Engineer: The target is a PqqD family protein from Betaproteobacteria, possibly one domain of it. The site spans strands, helices and loops, with both hydrophobic and acidic residues. Our binder is a nanobody.

Target sequence: MKVSIPDSVLSTELHDEGVLLNLETGEYFGLDGVGMEMWKLLRANGDVGAARAALLEQYDVAEDVLAKDLDELIAKLAERKLLVVADE

Starting nanobody: QVQLVESGGGLVQAGGTLKLSCAASGSVSSIRSMAWYRQAPGKQRELVASISSRGWIRYADSVKGRFTISKDNAENTLYLRMNSLKPEDTAVYYCKALLAIEDLVPSYWGQGTQVTVSS

Backbone model:
Amino acid sequence: MKVSIPDSVLSTELHDEGVLLNLETGEYFGLDGVGMEMWKLLRANGDVGAARAALLEQYDVAEDVLAKDLDELIAKLAERKLLVVADE
Amino acid sequence: QVQLVESGGGLVQAGGTLKLSCAASGSVSSIRSMAWYRQAPGKQRELVASISSRGWIRYADSVKGRFTISKDNAENTLYLRMNSLKPEDTAVYYCKALLAIEDLVPSYWGQGTQVTVSS
């Protein structure tokens, strides 16, 4: 699955927490440390599978928890037009 | 709102062990994650370890294998067990809690506890 981040979406981060803001729509979303790391990986490379692999290297977390939490974040950000899912 | 109180800091010789505690009170049911940060004089505050309510745990590379973060949910207390301490670990250690309130993640910090590792 692939995602893309609109160029109008900015992020700001302090101490592993942050806010995403779409300058064109005014949509925003607050992220905790895990969410911020997910965002950065999806922005750097839109391949969700690659993001999962990178998160497993950085965190001690169960794979089923990771998969569910990553899918939930993607769905929430897509609902807010803060990312776009490129797959059907 | 959440209040955080750290304890367990002190002076220890290199190679020694300390256990830090952070007692959380107030709106503790809303806590999404907790973390330990540290700040040495003249340096930026840096993440040491974090633990989320969903079981995500991360360590800074410099402490992996030496430090263990854990949380007692019944007591709402965060711990950091620090083994094999080095002079480079000398810093003020801060507890941080992140809450989940709608689309916002407000954070709260403790006052810090000093850890000094002598060579």

Analyst: Every structure and binding effect here is a model's plausible guess, not a measurement. Numbering runs sequentially along each chain, without an antibody numbering scheme. Each step alters the parent sequence, the best nanobody so far.

Engineer: The first substitution is I57K, in CDR2. I57 forms a backbone-to-backbone hydrogen bond with target D60. What happens?

Analyst: Predicted binding is greatly reduced, with no reliable pose. Lysine could make the same backbone bond, so the contacts don't explain the loss. We keep isoleucine.

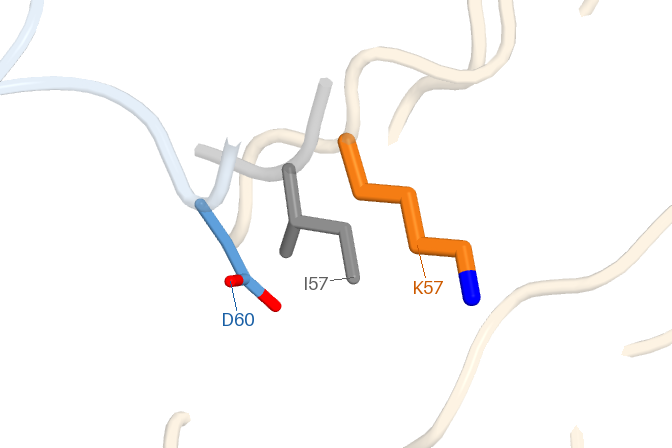
I57K near target D60, with the old side chain gray, the new one orange and target residues blue. The close-ups each come from a single predicted structure, whose polar contacts are dashed; the description keeps to bonds found in a majority of the models.

Engineer: What about S33E+E102G, in CDR1 and CDR3? Neither original residue touches the target consistently.

Analyst: That is a better predicted binder and becomes the parent sequence. E33 hydrogen-bonds to the backbone of target G33, despite the like charge of target D32 nearby, while G102 makes no stable contact. Binder R32 stops packing on target D32, and binder R58 loses its hydrogen bond to target Y59. The new bond may outweigh those losses, but neither substitution is isolated.

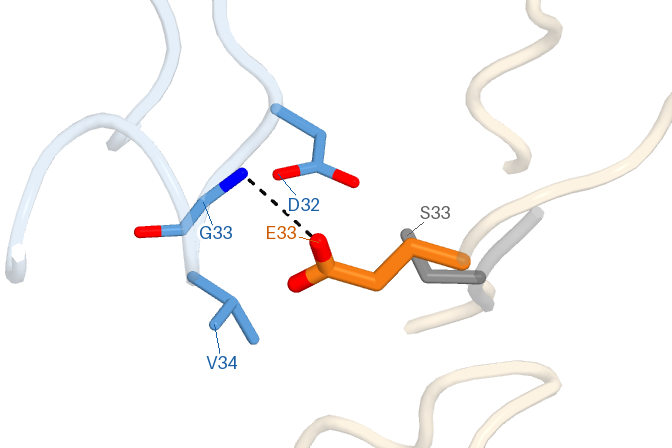
S33E beside target D32, G33 and V34.

Engineer: In CDR2, R58 lies against target E37 and Y59, forming a salt bridge with E37. How does R58K fare?

Analyst: Predicted binding is essentially unchanged, so arginine stays. Lysine keeps only the Y59 packing, suggesting the salt bridge is dispensable.

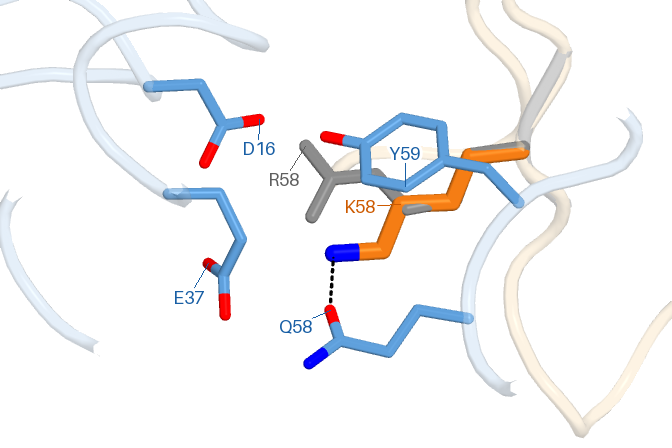
R58K with target D16, E37, Q58 and Y59.

Engineer: Take G55F+V105N. G55 grazes target D60 and V61, while V105, in CDR3, rests on target G30, L31 and D32.

Analyst: The modelled interface deteriorates sharply, and the pair is dropped. F55 just brushes D60. N105 packs on G30 and hydrogen-bonds to its backbone, but leaves L31 and D32. Lost nonpolar packing is a plausible cause, though either substitution could be responsible.

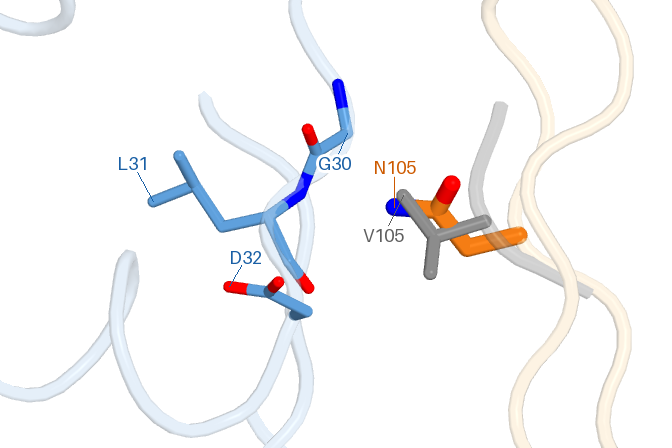
V105N with target G30, L31 and D32.

Engineer: And R54F+L104G? R54, in CDR2, packs against target V65 and D69 and forms a salt bridge with D69, near the positive K68. L104 only skims target Y28.

Analyst: Predicted affinity is far lower, and no dependable pose emerges. Phenylalanine cannot form the salt bridge, and glycine may loosen CDR3; either could matter. Neither is kept.

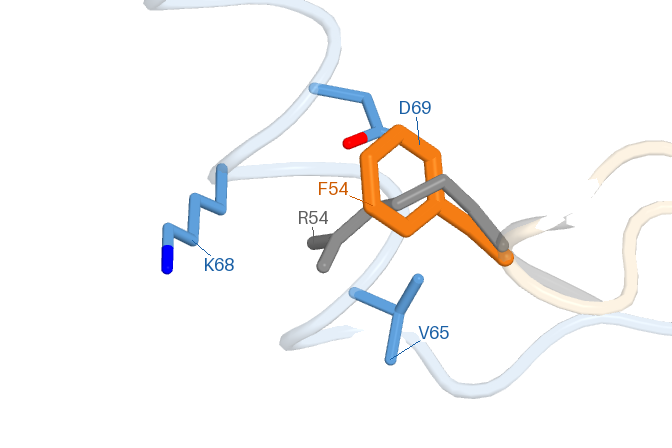
R54F near target V65, K68 and D69.

Engineer: Next is R54W+R58Y+D103A. The arginines pair with target D69 and E37, respectively. D103 has a salt bridge to target R80 and a backbone hydrogen bond to target G30.

Analyst: This is a much poorer predicted binder, without a trustworthy pose, so the parent sequence stands. Stripping away these charge pairs together probably costs too much, but the blame can't be divided.

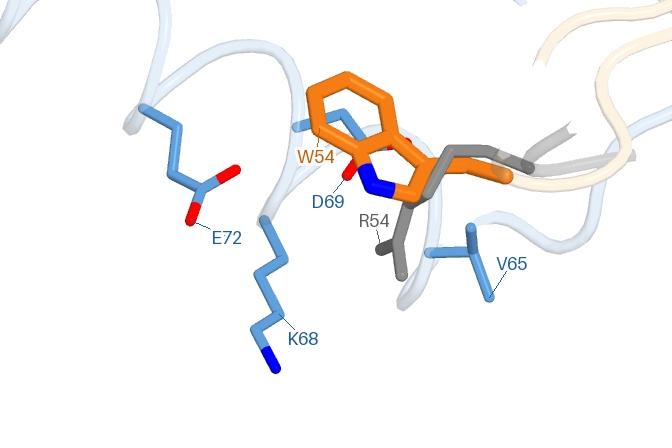
R54W near target V65, K68, D69 and E72.

Engineer: What does L104M do to leucine's glancing contact with target Y28?

Analyst: Predicted binding stays about level. Methionine touches Y28 just as lightly, apparently offering nothing extra, and leucine remains.

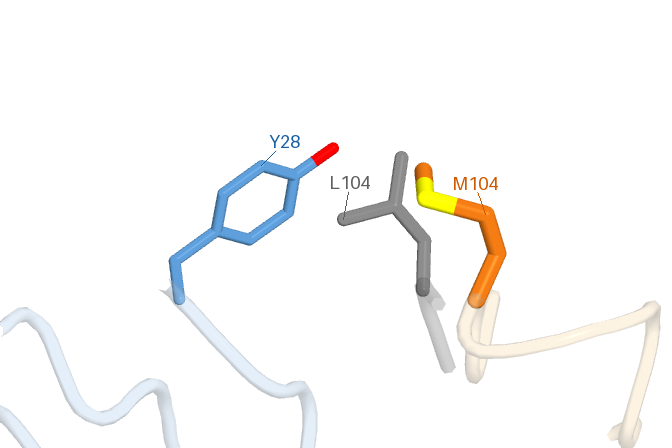
L104M beside target Y28.

Engineer: Consider W56A+D103S. W56, in CDR2, nestles among target V34, M38, L55, Y59, V61, L66 and D69, hydrogen-bonding to D69. D103 engages target G30 and R80.

Analyst: The pair is computed to be strongly unfavorable and is discarded. The model cannot place the nanobody confidently. Alanine would leave a largely hydrophobic pocket empty, and serine gives up the salt bridge, so both may contribute.

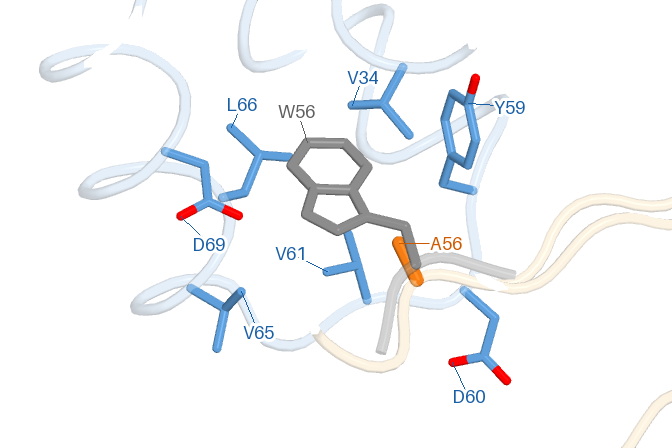
W56A, laid onto the earlier design's pose, with target V34, Y59, V61, L66 and D69.

Engineer: How about I57L+R58M+V105L? The originals contact target D60, the E37 and Y59 pair, and G30 through D32, respectively.

Analyst: Predicted affinity falls steeply, so none carries forward. L57 keeps the backbone bond, M58 retains only Y59, and L105 loses D32. Binder D103 also loses its backbone bond to target G30, hinting that leucine's shape displaces CDR3, although the lost charge at 58 could matter too.

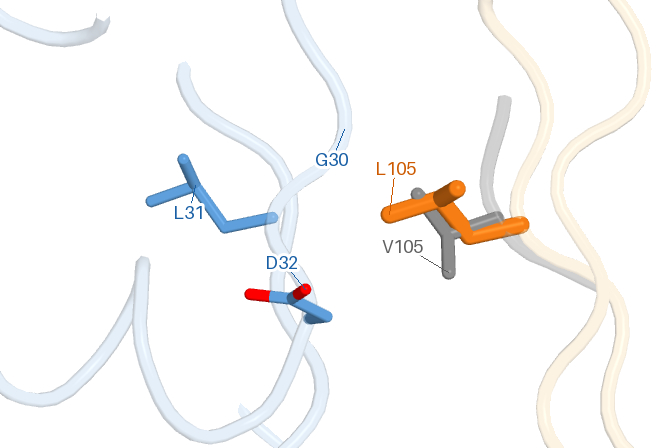
V105L with target G30, L31 and D32.

Engineer: S107, in CDR3, hydrogen-bonds to target E17. What comes of S107A?

Analyst: The modelled interface improves, giving a new parent sequence. Alanine hardly touches E17, but binder E33 now packs on target G33 and adds a hydrogen bond to the V34 backbone. Releasing the serine's bond may let the nanobody settle better elsewhere.

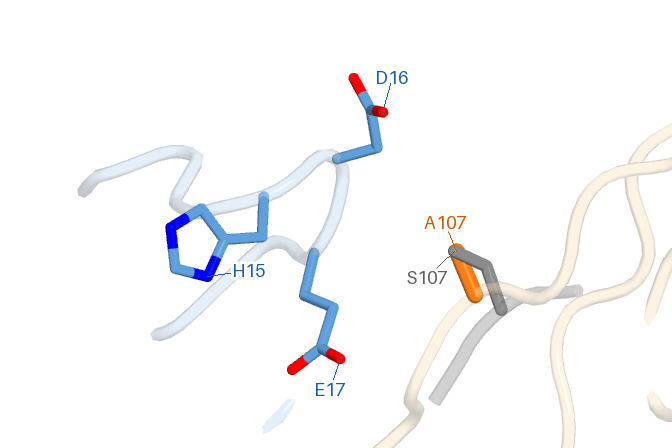
S107A near target H15, D16 and E17.

Engineer: And R58K in this background, where arginine still meets target E37 and Y59?

Analyst: Predicted affinity is about the same, and the parent sequence stays. Lysine again keeps Y59 and lets go of E37, which seems to cost little.

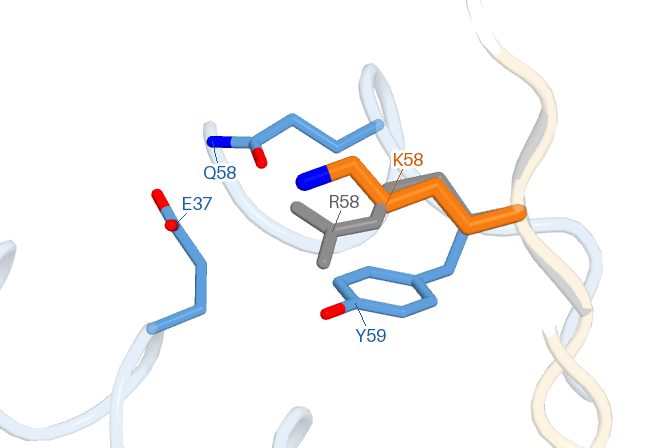
R58K with target E37, Q58 and Y59.

Engineer: Binder E33 packs on target G33 and bonds to the G33 and V34 backbone, close to D32. What does E33D do?

Analyst: Predicted binding is heavily reduced, so glutamate stays. Aspartate keeps the G33 bond, loses the V34 bond and presses against the acidic D32. Binder R54 also slips off target V65. Being a methylene shorter, aspartate probably can't reach both backbone groups while avoiding the like charge.

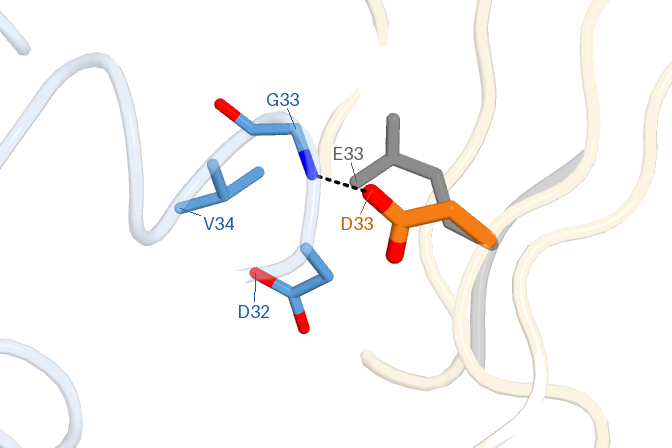
E33D beside target D32, G33 and V34.

Engineer: Now R58K+V105I+P106E. R58 contacts target E37 and Y59, V105 covers target G30 through D32, and P106 brushes target E17.

Analyst: Predicted affinity is higher, and all three enter the parent sequence. K58 packs on Y59 and hydrogen-bonds to it. I105 keeps valine's contacts and adds E17, while E106 has no lasting contact. Binder K96 gains a salt bridge to target E17, and binder L104 packs on target V19. Since R58K alone is neutral, the CDR3 pair likely helps, perhaps through isoleucine's extra carbon or the removal of proline's rigidity.

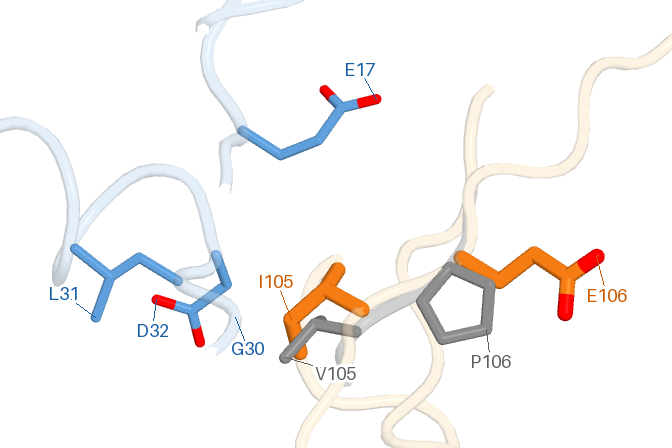
V105I+P106E with target E17, G30, L31 and D32.

Engineer: What about I57Y, at the backbone bond to target D60?

Analyst: Predicted binding hardly moves, and isoleucine is retained. The bond persists, and binder K58 gains a hydrogen bond to target Q58. A backbone contact can evidently accommodate a larger uncharged side chain.

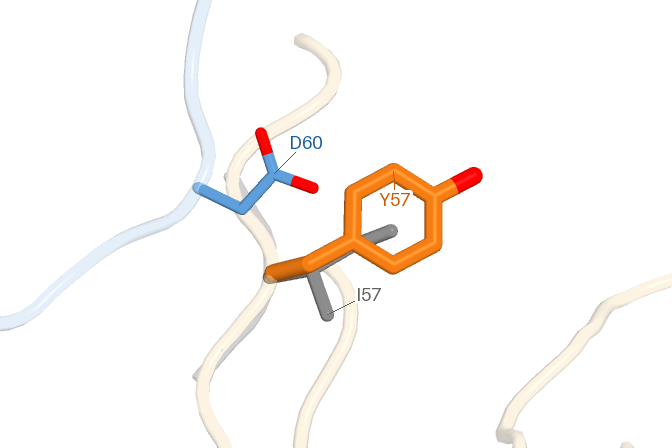
I57Y beside target D60.

Engineer: Then K96G+L104Y, both in CDR3. K96 forms salt bridges with target D16 and E17, and L104 lies on target V19 and Y28.

Analyst: The modelled interface deteriorates badly, and we keep neither. G96 makes no persistent contact, and Y104 holds only Y28. Binder Y37 and L98 also lose their packing on target H15 and E17, respectively. Lysine may secure this acidic stretch, though tyrosine's bulk could share the blame.

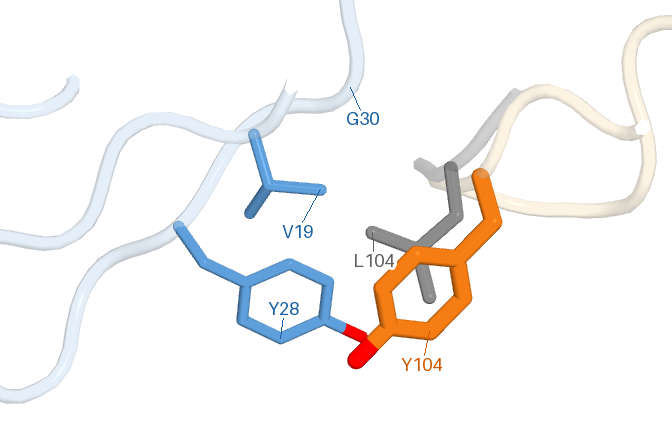
L104Y with target V19, Y28 and G30.

Engineer: What does G55F do alone, where glycine grazes target D60 and V61?

Analyst: It is computed to be roughly neutral and isn't adopted. The ring scarcely touches those residues either. That points to V105N as the earlier pair's problem, although the parent sequence has since changed.

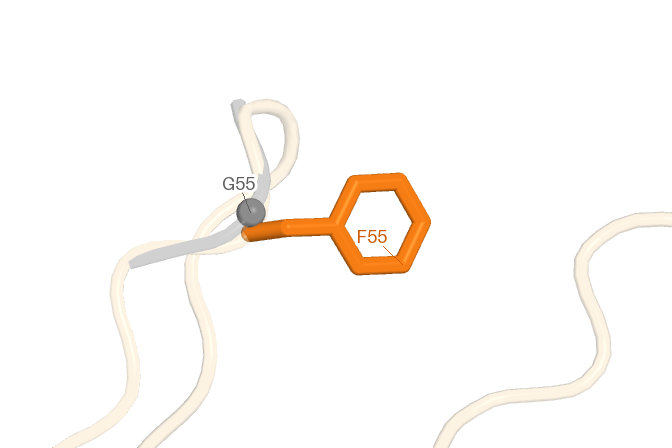
G55F, with no target residue close enough to be drawn.

Engineer: And W56L, where tryptophan fills the pocket around target V34, M38 and L66 and bonds to D69?

Analyst: It is a far poorer predicted binder, so tryptophan stays. Leucine reaches only V34 and V61 and cannot make the hydrogen bond. Binder R54 shifts off target V65 and gains a salt bridge to E72. Hydrophobicity alone seems insufficient without the indole's size and polar NH.

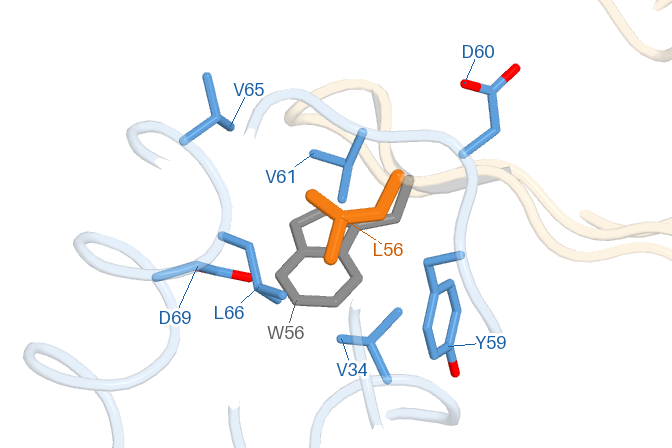
W56L with target V34, Y59, V61, L66 and D69.

Engineer: How does I57L fare alone, given isoleucine's backbone bond to target D60?

Analyst: Predicted binding is effectively unchanged, as is the parent sequence. The bond survives, so the earlier loss with R58M and V105L more likely comes from one or both of those.

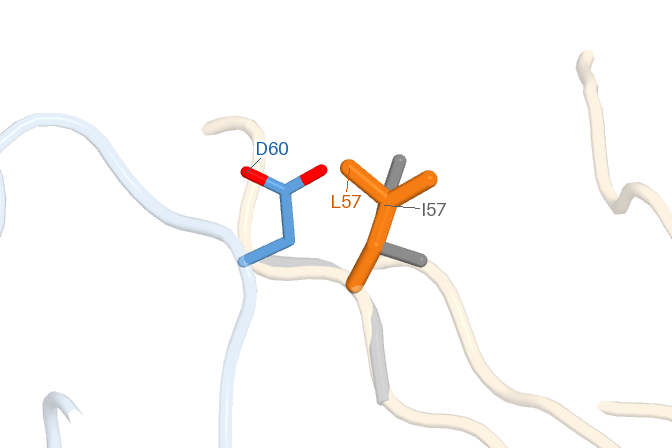
I57L beside target D60.

Engineer: Take K58R+I105T. K58 packs on and bonds to target Y59, while I105 covers target E17 and G30 through D32.

Analyst: Predicted affinity is lower, and the pair is set aside. R58 regains the E37 salt bridge. T105 hydrogen-bonds to E17 but gives up the packing, and binder K96 loses its salt bridge to target D16. Arginine and lysine perform alike earlier, making the polar threonine the likelier cause.

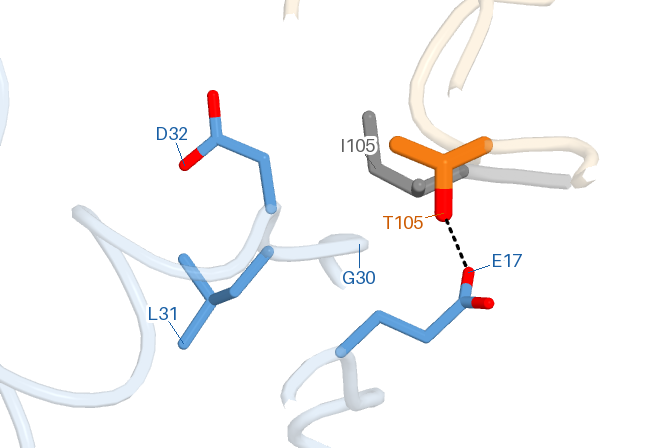
I105T with target E17, G30, L31 and D32.

Engineer: Which design is best overall?

Analyst: The one carrying S33E+R58K+E102G+V105I+P106E+S107A. It is a far better predicted binder than the start, with a confidently modelled interface.

Its sequence: QVQLVESGGGLVQAGGTLKLSCAASGSVSSIREMAWYRQAPGKQRELVASISSRGWIKYADSVKGRFTISKDNAENTLYLRMNSLKPEDTAVYYCKALLAIGDLIEAYWGQGTQVTVSS

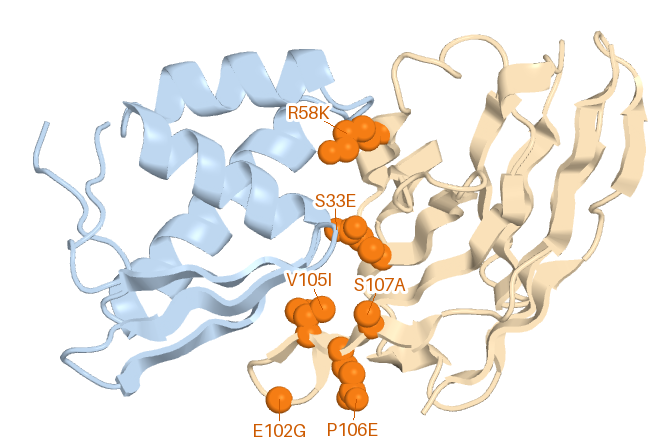
The whole final complex, with the target pale blue, the binder pale orange and side chains that differ from the start as orange spheres.

Engineer: So what does this target want from a binder?

Analyst: The predictions favor tryptophan at binder position 56 to fill the hydrophobic pocket, glutamate at 33 to reach the target G33 and V34 backbone, and isoleucine at 105 over target G30 through D32, with alanine rather than serine at 107. They also support keeping binder R54, K96 and D103 opposite target D69, D16 and E17, and R80, respectively, though these are altered only in combinations. Position 58 accepts lysine or arginine, and 57 accepts isoleucine, leucine or tyrosine. Avoid lysine at 57, shorter side chains at 33 or 56, and probably polar residues or leucine at 105.